Interviewer: The target is a HIRAN domain-containing protein from a viral metagenome.

Target sequence: MTDWVRVHGFHYNTYVQNFPVTSFLLAGVSNYKETIESIKIDDILEMEYEPLNLYDKNAIVIKRNSEICGYVPKDTMEKIVSFVPCRVKVIDKRLIKNGIYSLRVDIIL

Starting minibinder: GPTDQDLRALEVAALKTARREIKEAVRRQGLKLSREELAQVLHFGINAYVDRFMRALDRVLKRQAQ

In silico complex, binder last:
Amino acid sequence: MTDWVRVHGFHYNTYVQNFPVTSFLLAGVSNYKETIESIKIDDILEMEYEPLNLYDKNAIVIKRNSEICGYVPKDTMEKIVSFVPCRVKVIDKRLIKNGIYSLRVDIIL
Amino acid sequence: GPTDQDLRALEVAALKTARREIKEAVRRQGLKLSREELAQVLHFGINAYVDRFMRALDRVLKRQAQ
């Protein structure tokens, strides 16, 4: 049992007691500009663990057709782990500046 | 014994099972839940189910290894 208990248990009482969120802004979007530029409102993306991530083995990645769109923000991960893996829907996309977008998704329950 | 990858796959399977069964139970009982209410039921229900399942499985596997 490597890490299931630790992933869900390292804030166990807080984690179990915290209300979930069903919407969040993606992190790291600026690193995937070409993919993000083509994303449209109502697009369906995949949310899944990325265990081979070199920086965080618990990282939760957001993908479109195997292309990375961004990540679940670290402060959001504990509020949505019960839904991983699942699909998400793009509900908002806004140009912030210099070709950098913000992207918000809803979890498909 | 199972590998870490095997246990991870079982965890995901348990999660998907719990999600499906809870949604089915809510639908079968005709409960009208808002999106936020459904998310709360799923979040707490899935966590409870999967946590209990994986802990029980781990206990059994440790006994078998003795």

Designer: All structures and effects here are computed predictions, not measurements.

Interviewer: The reference is the best design so far, initially the starting binder. Would K16R+R19Y+L38F+N47E be a gain or a loss for binding?

Designer: A large predicted loss, with no reliable pose. In the reference, binder R19 hydrogen-bonds to the backbone of target F83 and P85, while L38, N47 and, marginally, K16 touch target L109, Y15 and P85 respectively. Tyrosine probably cannot reproduce arginine's bonds, but any of the four changes could be responsible.

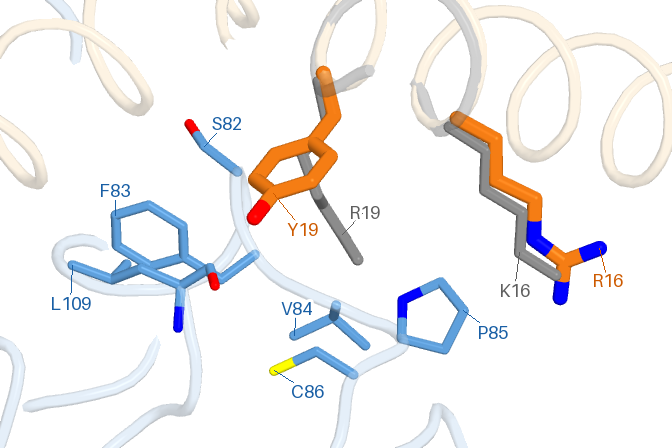
R19Y and K16R overlaid on the reference pose near target F83 and P85, with old side chains gray, new ones orange and target residues blue. Only one of the repeated predictions is pictured each time, with dashes for its possible hydrogen bonds; the text counts only contacts that most of the models share.

Interviewer: Would the binder bind better or worse after L15N+F44N+N47T+A48Q?

Designer: Better, in the prediction, so this becomes the reference. Binder L15 rests against target S82 and V84, whereas N15 hydrogen-bonds to their backbone, a natural role for an amide. Position 44 gives up target V16, F19 and P20, position 47 trades target Y15 for a graze of S82, and Q48 has no lasting contact. The new bonds may help, though the credit cannot be divided.

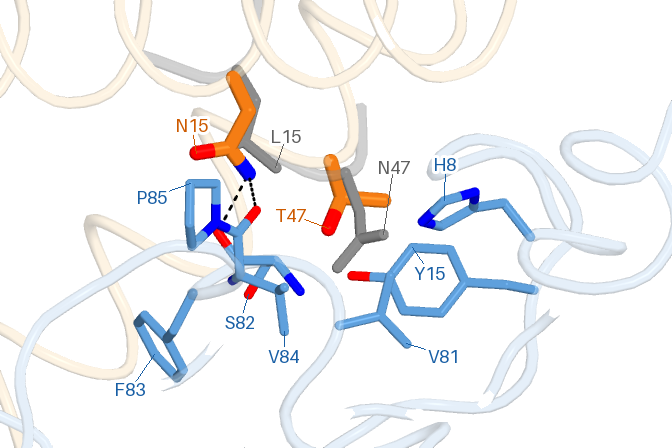
L15N and N47T beside target Y15, S82 and V84.

Interviewer: Does Q48N leave the target bound more firmly than the reference does?

Designer: No, far less firmly by the model, which cannot place the binder reliably. Binder Q48 has no stable target contact, so contacts don't explain this. Asparagine suits helices less well than glutamine and might unsettle the second helix.

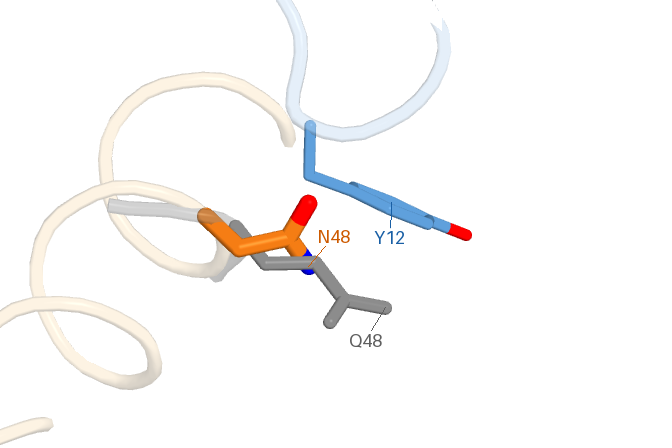
Q48N overlaid on the reference pose near target Y12.

Interviewer: Does the N15S variant gain or lose affinity?

Designer: It loses a great deal of predicted affinity, and no dependable pose emerges. Serine is polar too, but probably too short to make binder N15's bonds to the backbone of target S82 and V84.

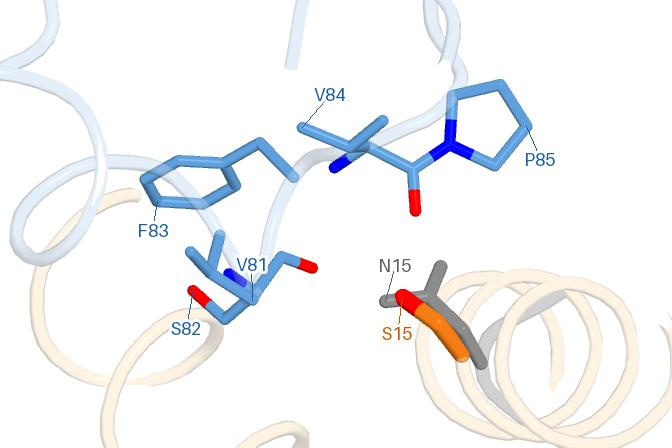
N15S overlaid on the reference pose near target S82 and V84.

Interviewer: Does R35K compromise recognition of the target?

Designer: Yes, severely, as modelled, leaving no trustworthy pose. Binder R35 bonds to the backbone of target T22 and I107 and leans on L109. Lysine keeps the charge, so what matters is probably arginine's broad tip, which can donate hydrogen bonds to separated partners.

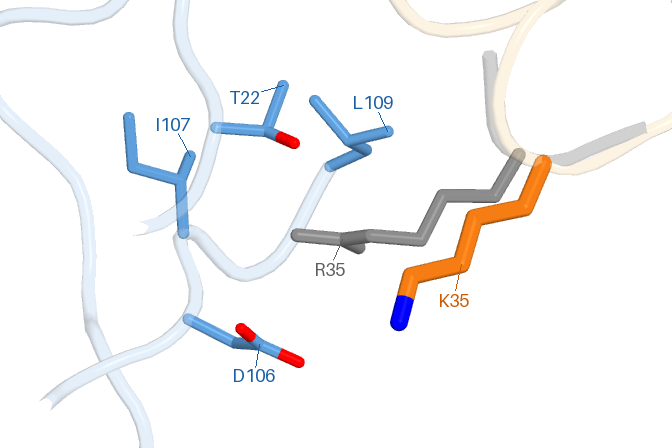
R35K overlaid on the reference pose near target T22, I107 and L109.

Interviewer: Does D51A strengthen the binder's hold?

Designer: Yes, predicted binding strengthens, and we keep it. Binder D51 lies against target W4, while A51 has no persistent contact. The binder repositions: its M54 leaves target W4, its V26 and V41 reach target V5, and V41 also meets T14. Removing a charge beside a nonpolar patch may help, as may alanine's preference for helices.

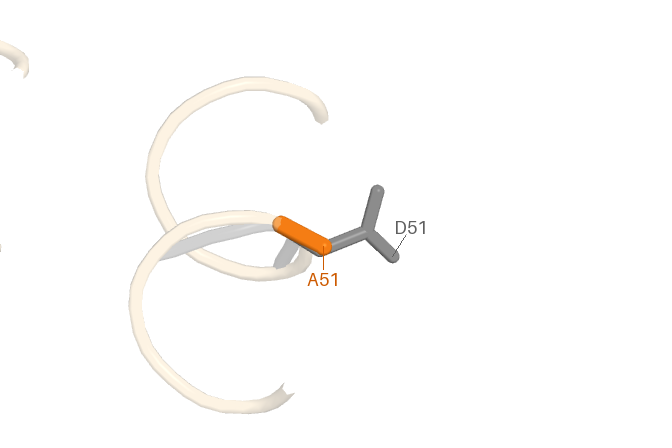
D51A with the old binder overlaid on the new pose and no target residue close enough to draw.

Interviewer: Would E11D be a gain or a loss?

Designer: A large computed loss. Binder E11 has no regular partner, and D11 finds a hydrogen bond to target H11. But the pose moves, and binder V26 and V41 lose the contacts they just gained. One new bond apparently cannot compensate.

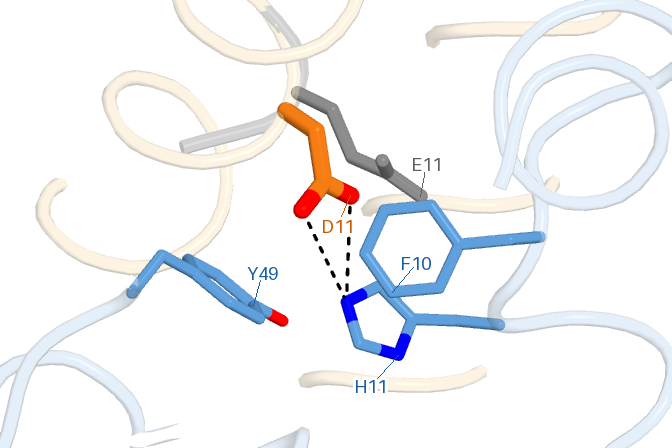
E11D near target F10, H11 and Y49, with the old binder overlaid on the new pose.

Interviewer: Is binding better or worse after Q40I?

Designer: Worse, the model suggests. Binder Q40 touches target T14 and F19, while I40 keeps only F19. The binder shifts, again losing the V26 and V41 contacts with the target. Isoleucine suits an aromatic neighbor, so the cost may lie in that rearrangement.

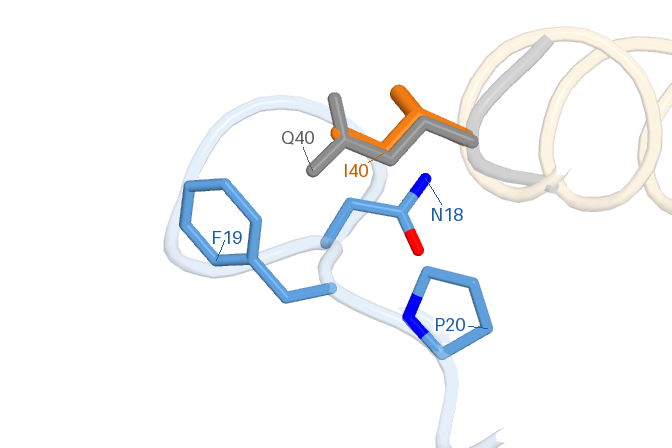
Q40I near target F19 and P20, with the old binder overlaid on the new pose.

Interviewer: Does K16L+H43F leave the target bound more firmly?

Designer: Yes, more firmly in the prediction, making this the reference. Binder L16 sits on target P85, as the lysine does. Binder H43 touches target P20 and hydrogen-bonds to S82; F43 gives up that bond but nestles among target N18, P20, K79, I80, S82 and F83. The pose also shifts. A nonpolar ring plausibly fills this pocket better, though L16 may contribute.

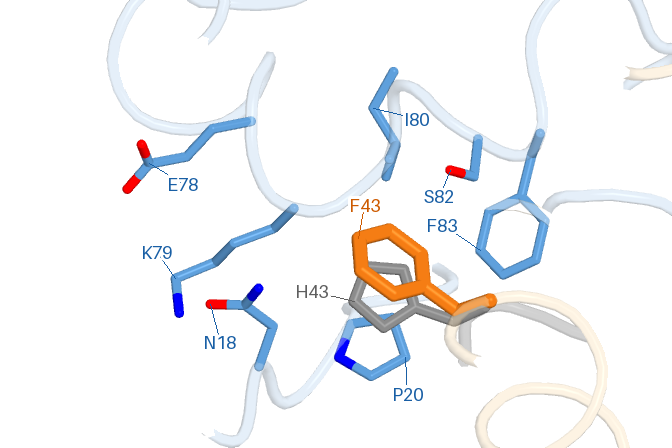
H43F among target P20, I80, S82 and F83, with the old binder overlaid on the new pose.

Interviewer: Does R8L+E11V+K23L+A51G gain or lose affinity?

Designer: Predicted affinity falls steeply, with no credible pose. Binder R8 hydrogen-bonds to target H8 and N58, and binder E11 to H8, which leucine and valine side chains cannot do. Binder K23 and A51 only brush the target, though glycine could loosen the helix. No single culprit is established.

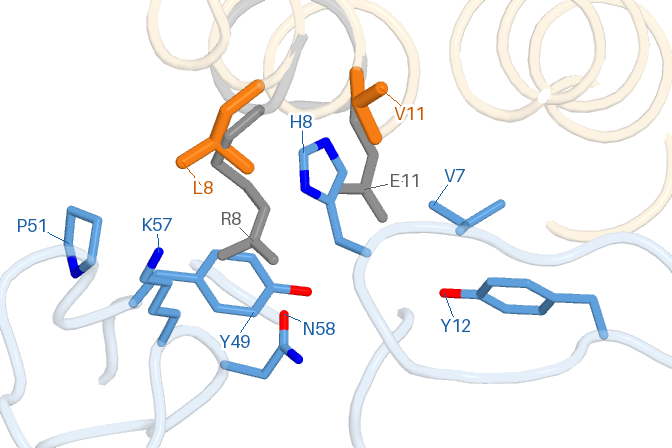
R8L and E11V overlaid on the reference pose near target H8, Y49 and N58.

Interviewer: Does F43E compromise recognition?

Designer: Yes, badly, in the model, and no clear pose remains. Glutamate removes the binder's ring from between target P20, I80 and F83 and offers a charge that is probably costly to bury there.

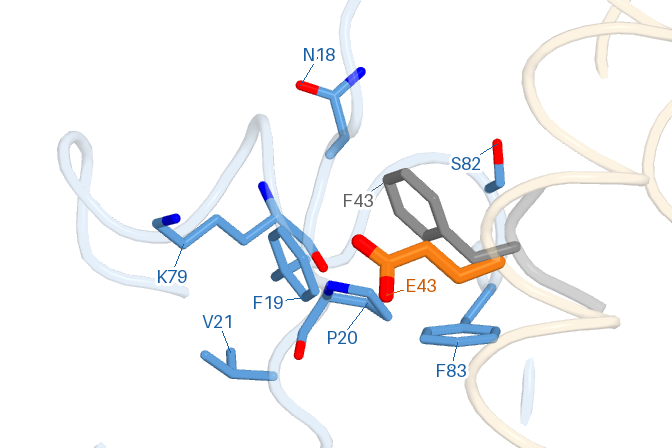
F43E overlaid on the reference pose near target P20, K79 and F83.

Interviewer: Does R19E+F43E+Q48N+A51L strengthen the hold?

Designer: No, predicted binding is much weaker, without a reliable pose. F43E and Q48N have each been damaging alone, and glutamate cannot donate binder R19's hydrogen bonds to the target backbone. That leaves little to infer about A51L, where the alanine only grazes target V5 and T14.

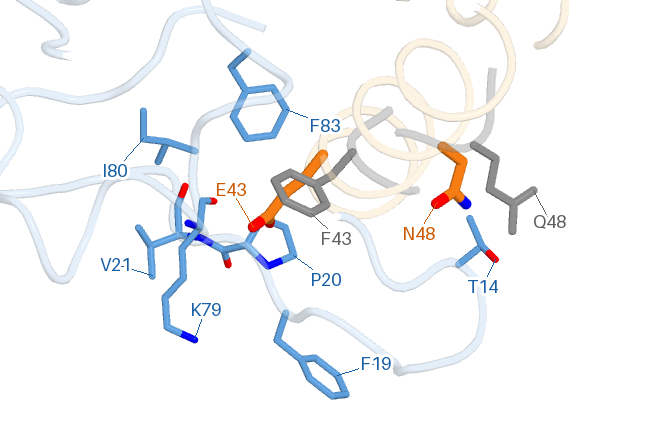
F43E and Q48N overlaid on the reference pose near target T14, P20 and F83.

Interviewer: Would E11R+K23A be a gain or a loss?

Designer: A heavy predicted loss. Binder R11 still touches target H8, but lacks glutamate's hydrogen bond there and its contact with V7. A23 drops a faint contact with target L109. Binder R8 also loses target Y49 and N58, despite gains elsewhere. Placing two arginines close together may disturb this end of the helix, though K23A could matter too.

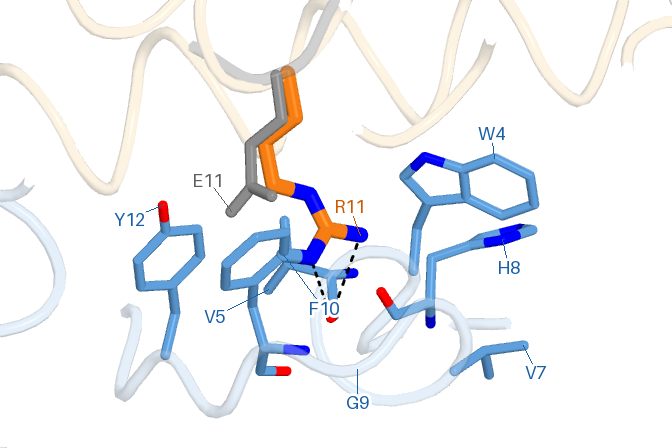
E11R beside target V7, H8 and Y12.

Interviewer: Better or worse after D4E+L16R+Q29R+T47N?

Designer: Much worse, as computed. Binder T47 rests on target Y12 and hydrogen-bonds to S82, while N47 merely skims that area. Position 16 loses target P85, E4 just reaches target V7, and position 29 stays out of contact. Binder R8 and V12 also lose target Y49. Reduced packing is a plausible cause, with no one change isolated.

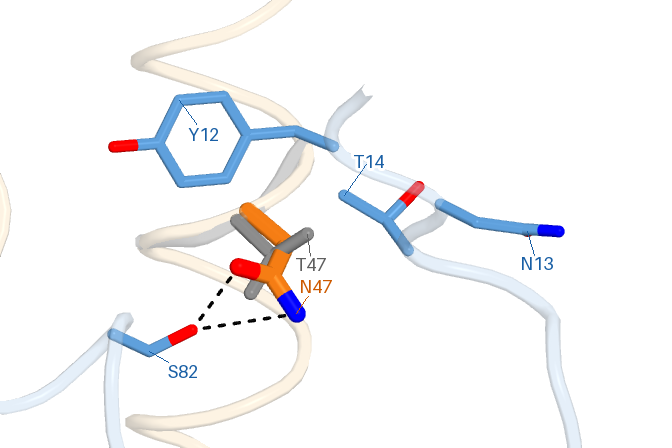
T47N near target Y12, T14 and S82.

Interviewer: Is the target bound more firmly with L7F+E11Y+L16F+T47I?

Designer: No, far less firmly, the model says. Binder F7 and Y11 reach target W4, and F16 stays on target P85. However, position 11 abandons target H8, I47 lacks the hydroxyl that bonds to target S82, and binder R8 loses target Y49 and N58. Extra aromatic contact seems a poor exchange for these interactions.

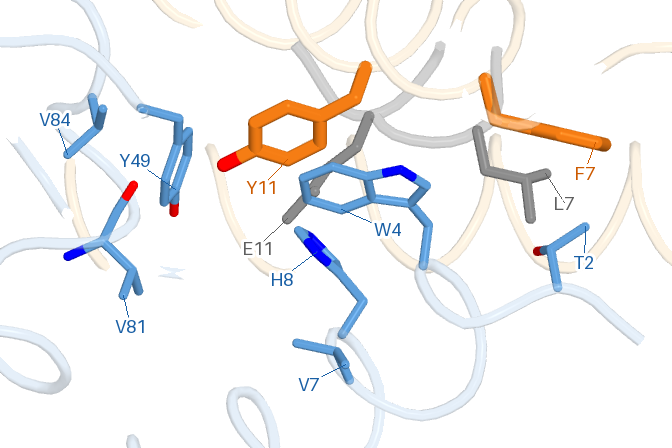
E11Y and L7F near target W4, V7 and H8.

Interviewer: Does F43T gain or lose affinity?

Designer: It loses much of its predicted affinity, and the pose becomes uncertain. Threonine is probably too small to span target P20, I80 and F83 as the binder's phenylalanine does.

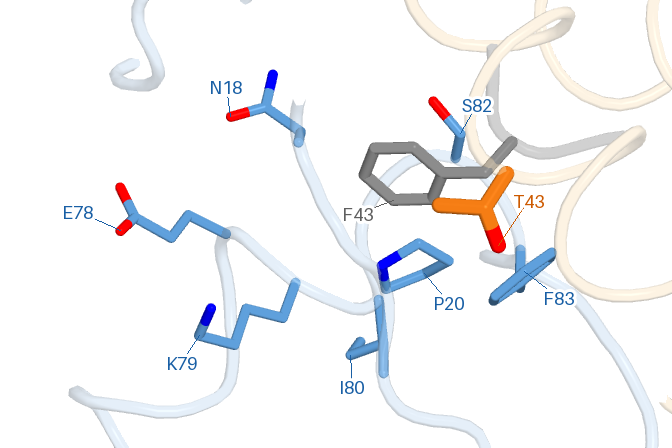
F43T overlaid on the reference pose near target P20, I80 and F83.

Interviewer: Does F43Q compromise recognition?

Designer: Yes, greatly, by prediction, again without a convincing pose. Glutamine is uncharged and longer than threonine, so neither charge nor length alone explains this series. The target pocket appears to prefer a broad ring.

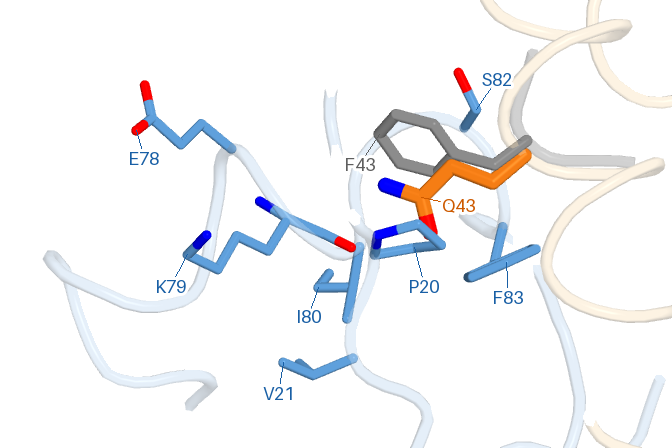
F43Q overlaid on the reference pose near target P20, K79 and F83.

Interviewer: Does Q40I strengthen the hold on the present reference?

Designer: Yes, modelled binding strengthens, and it is kept. Binder Q40's bond to the backbone of target N18 gives way to I40 lying against target Q17 and F19. Binder E11 and K23 gain bonds to the backbone of target H8 and L109, respectively, and binder F43 reaches target Y12. The same change hurt before K16L+H43F, so its value seems to depend on the surrounding residues and pose.

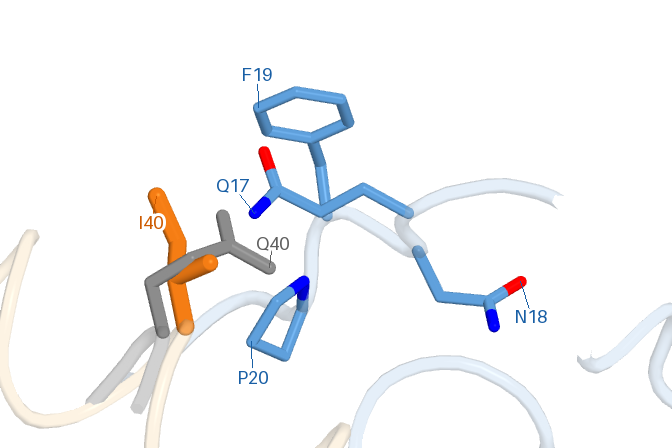
Q40I beside target Q17, N18 and F19.

Interviewer: Would R8W+R19Y+R35N+N44T be a gain or a loss?

Designer: A large predicted loss, with no secure pose. Three binder arginines go at once: R8, which bonds to target N58, R19, to F83 and P85, and R35, to T22 and I107. Binder N44, by now bonded to target N18, is also replaced. The substitutes probably cannot rebuild that network, though their individual costs are unknown.

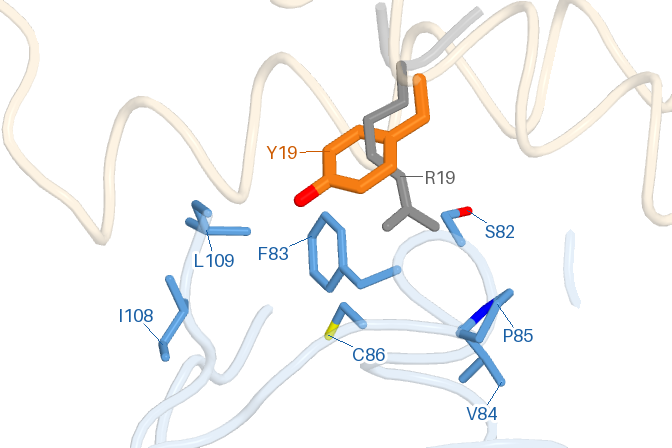
R19Y near target F83, P85 and L109.

Interviewer: Which design is best overall?

Designer: The one carrying L15N+K16L+Q40I+H43F+F44N+N47T+A48Q+D51A. It has a confidently modelled interface and is predicted to bind far better than the start.

Final sequence: GPTDQDLRALEVAANLTARREIKEAVRRQGLKLSREELAIVLFNGITQYVARFMRALDRVLKRQAQ

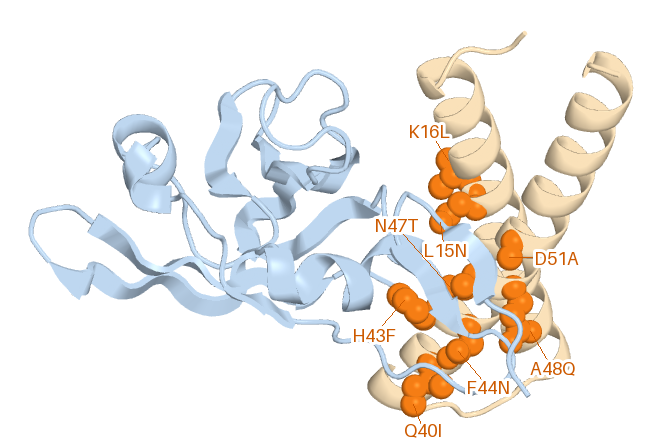
The final complex, with the target pale blue, the binder pale orange and side chains that differ from the start as orange spheres.

Interviewer: What does this target want from a binder?

Designer: The predictions favor a nonpolar center surrounded by hydrogen bonds, many to the target's backbone. Single changes give the clearest support for binder F43 in the pocket around target P20, I80 and F83, binder N15 reaching target S82, and binder R35 bridging target T22 and I107. They also favor glutamine at binder position 48, alanine over aspartate at 51, glutamate over aspartate at 11 and, in the later setting, isoleucine at 40.

Less directly, they support binder R8 at target N58, R19 at target F83 and P85, N44 at target N18, and T47 at target Y12 and S82. Nonpolar binder residues complete the interface: V12 and L16 on target P85, and L38, A39 and L42 on target L109.

They argue against replacing the ring at binder position 43 with a charged or small polar side chain, and against stripping away hydrogen-bonding residues for nonpolar bulk. Even conservative changes need care, since R35K, N15S, E11D and Q48N each bring a large predicted loss.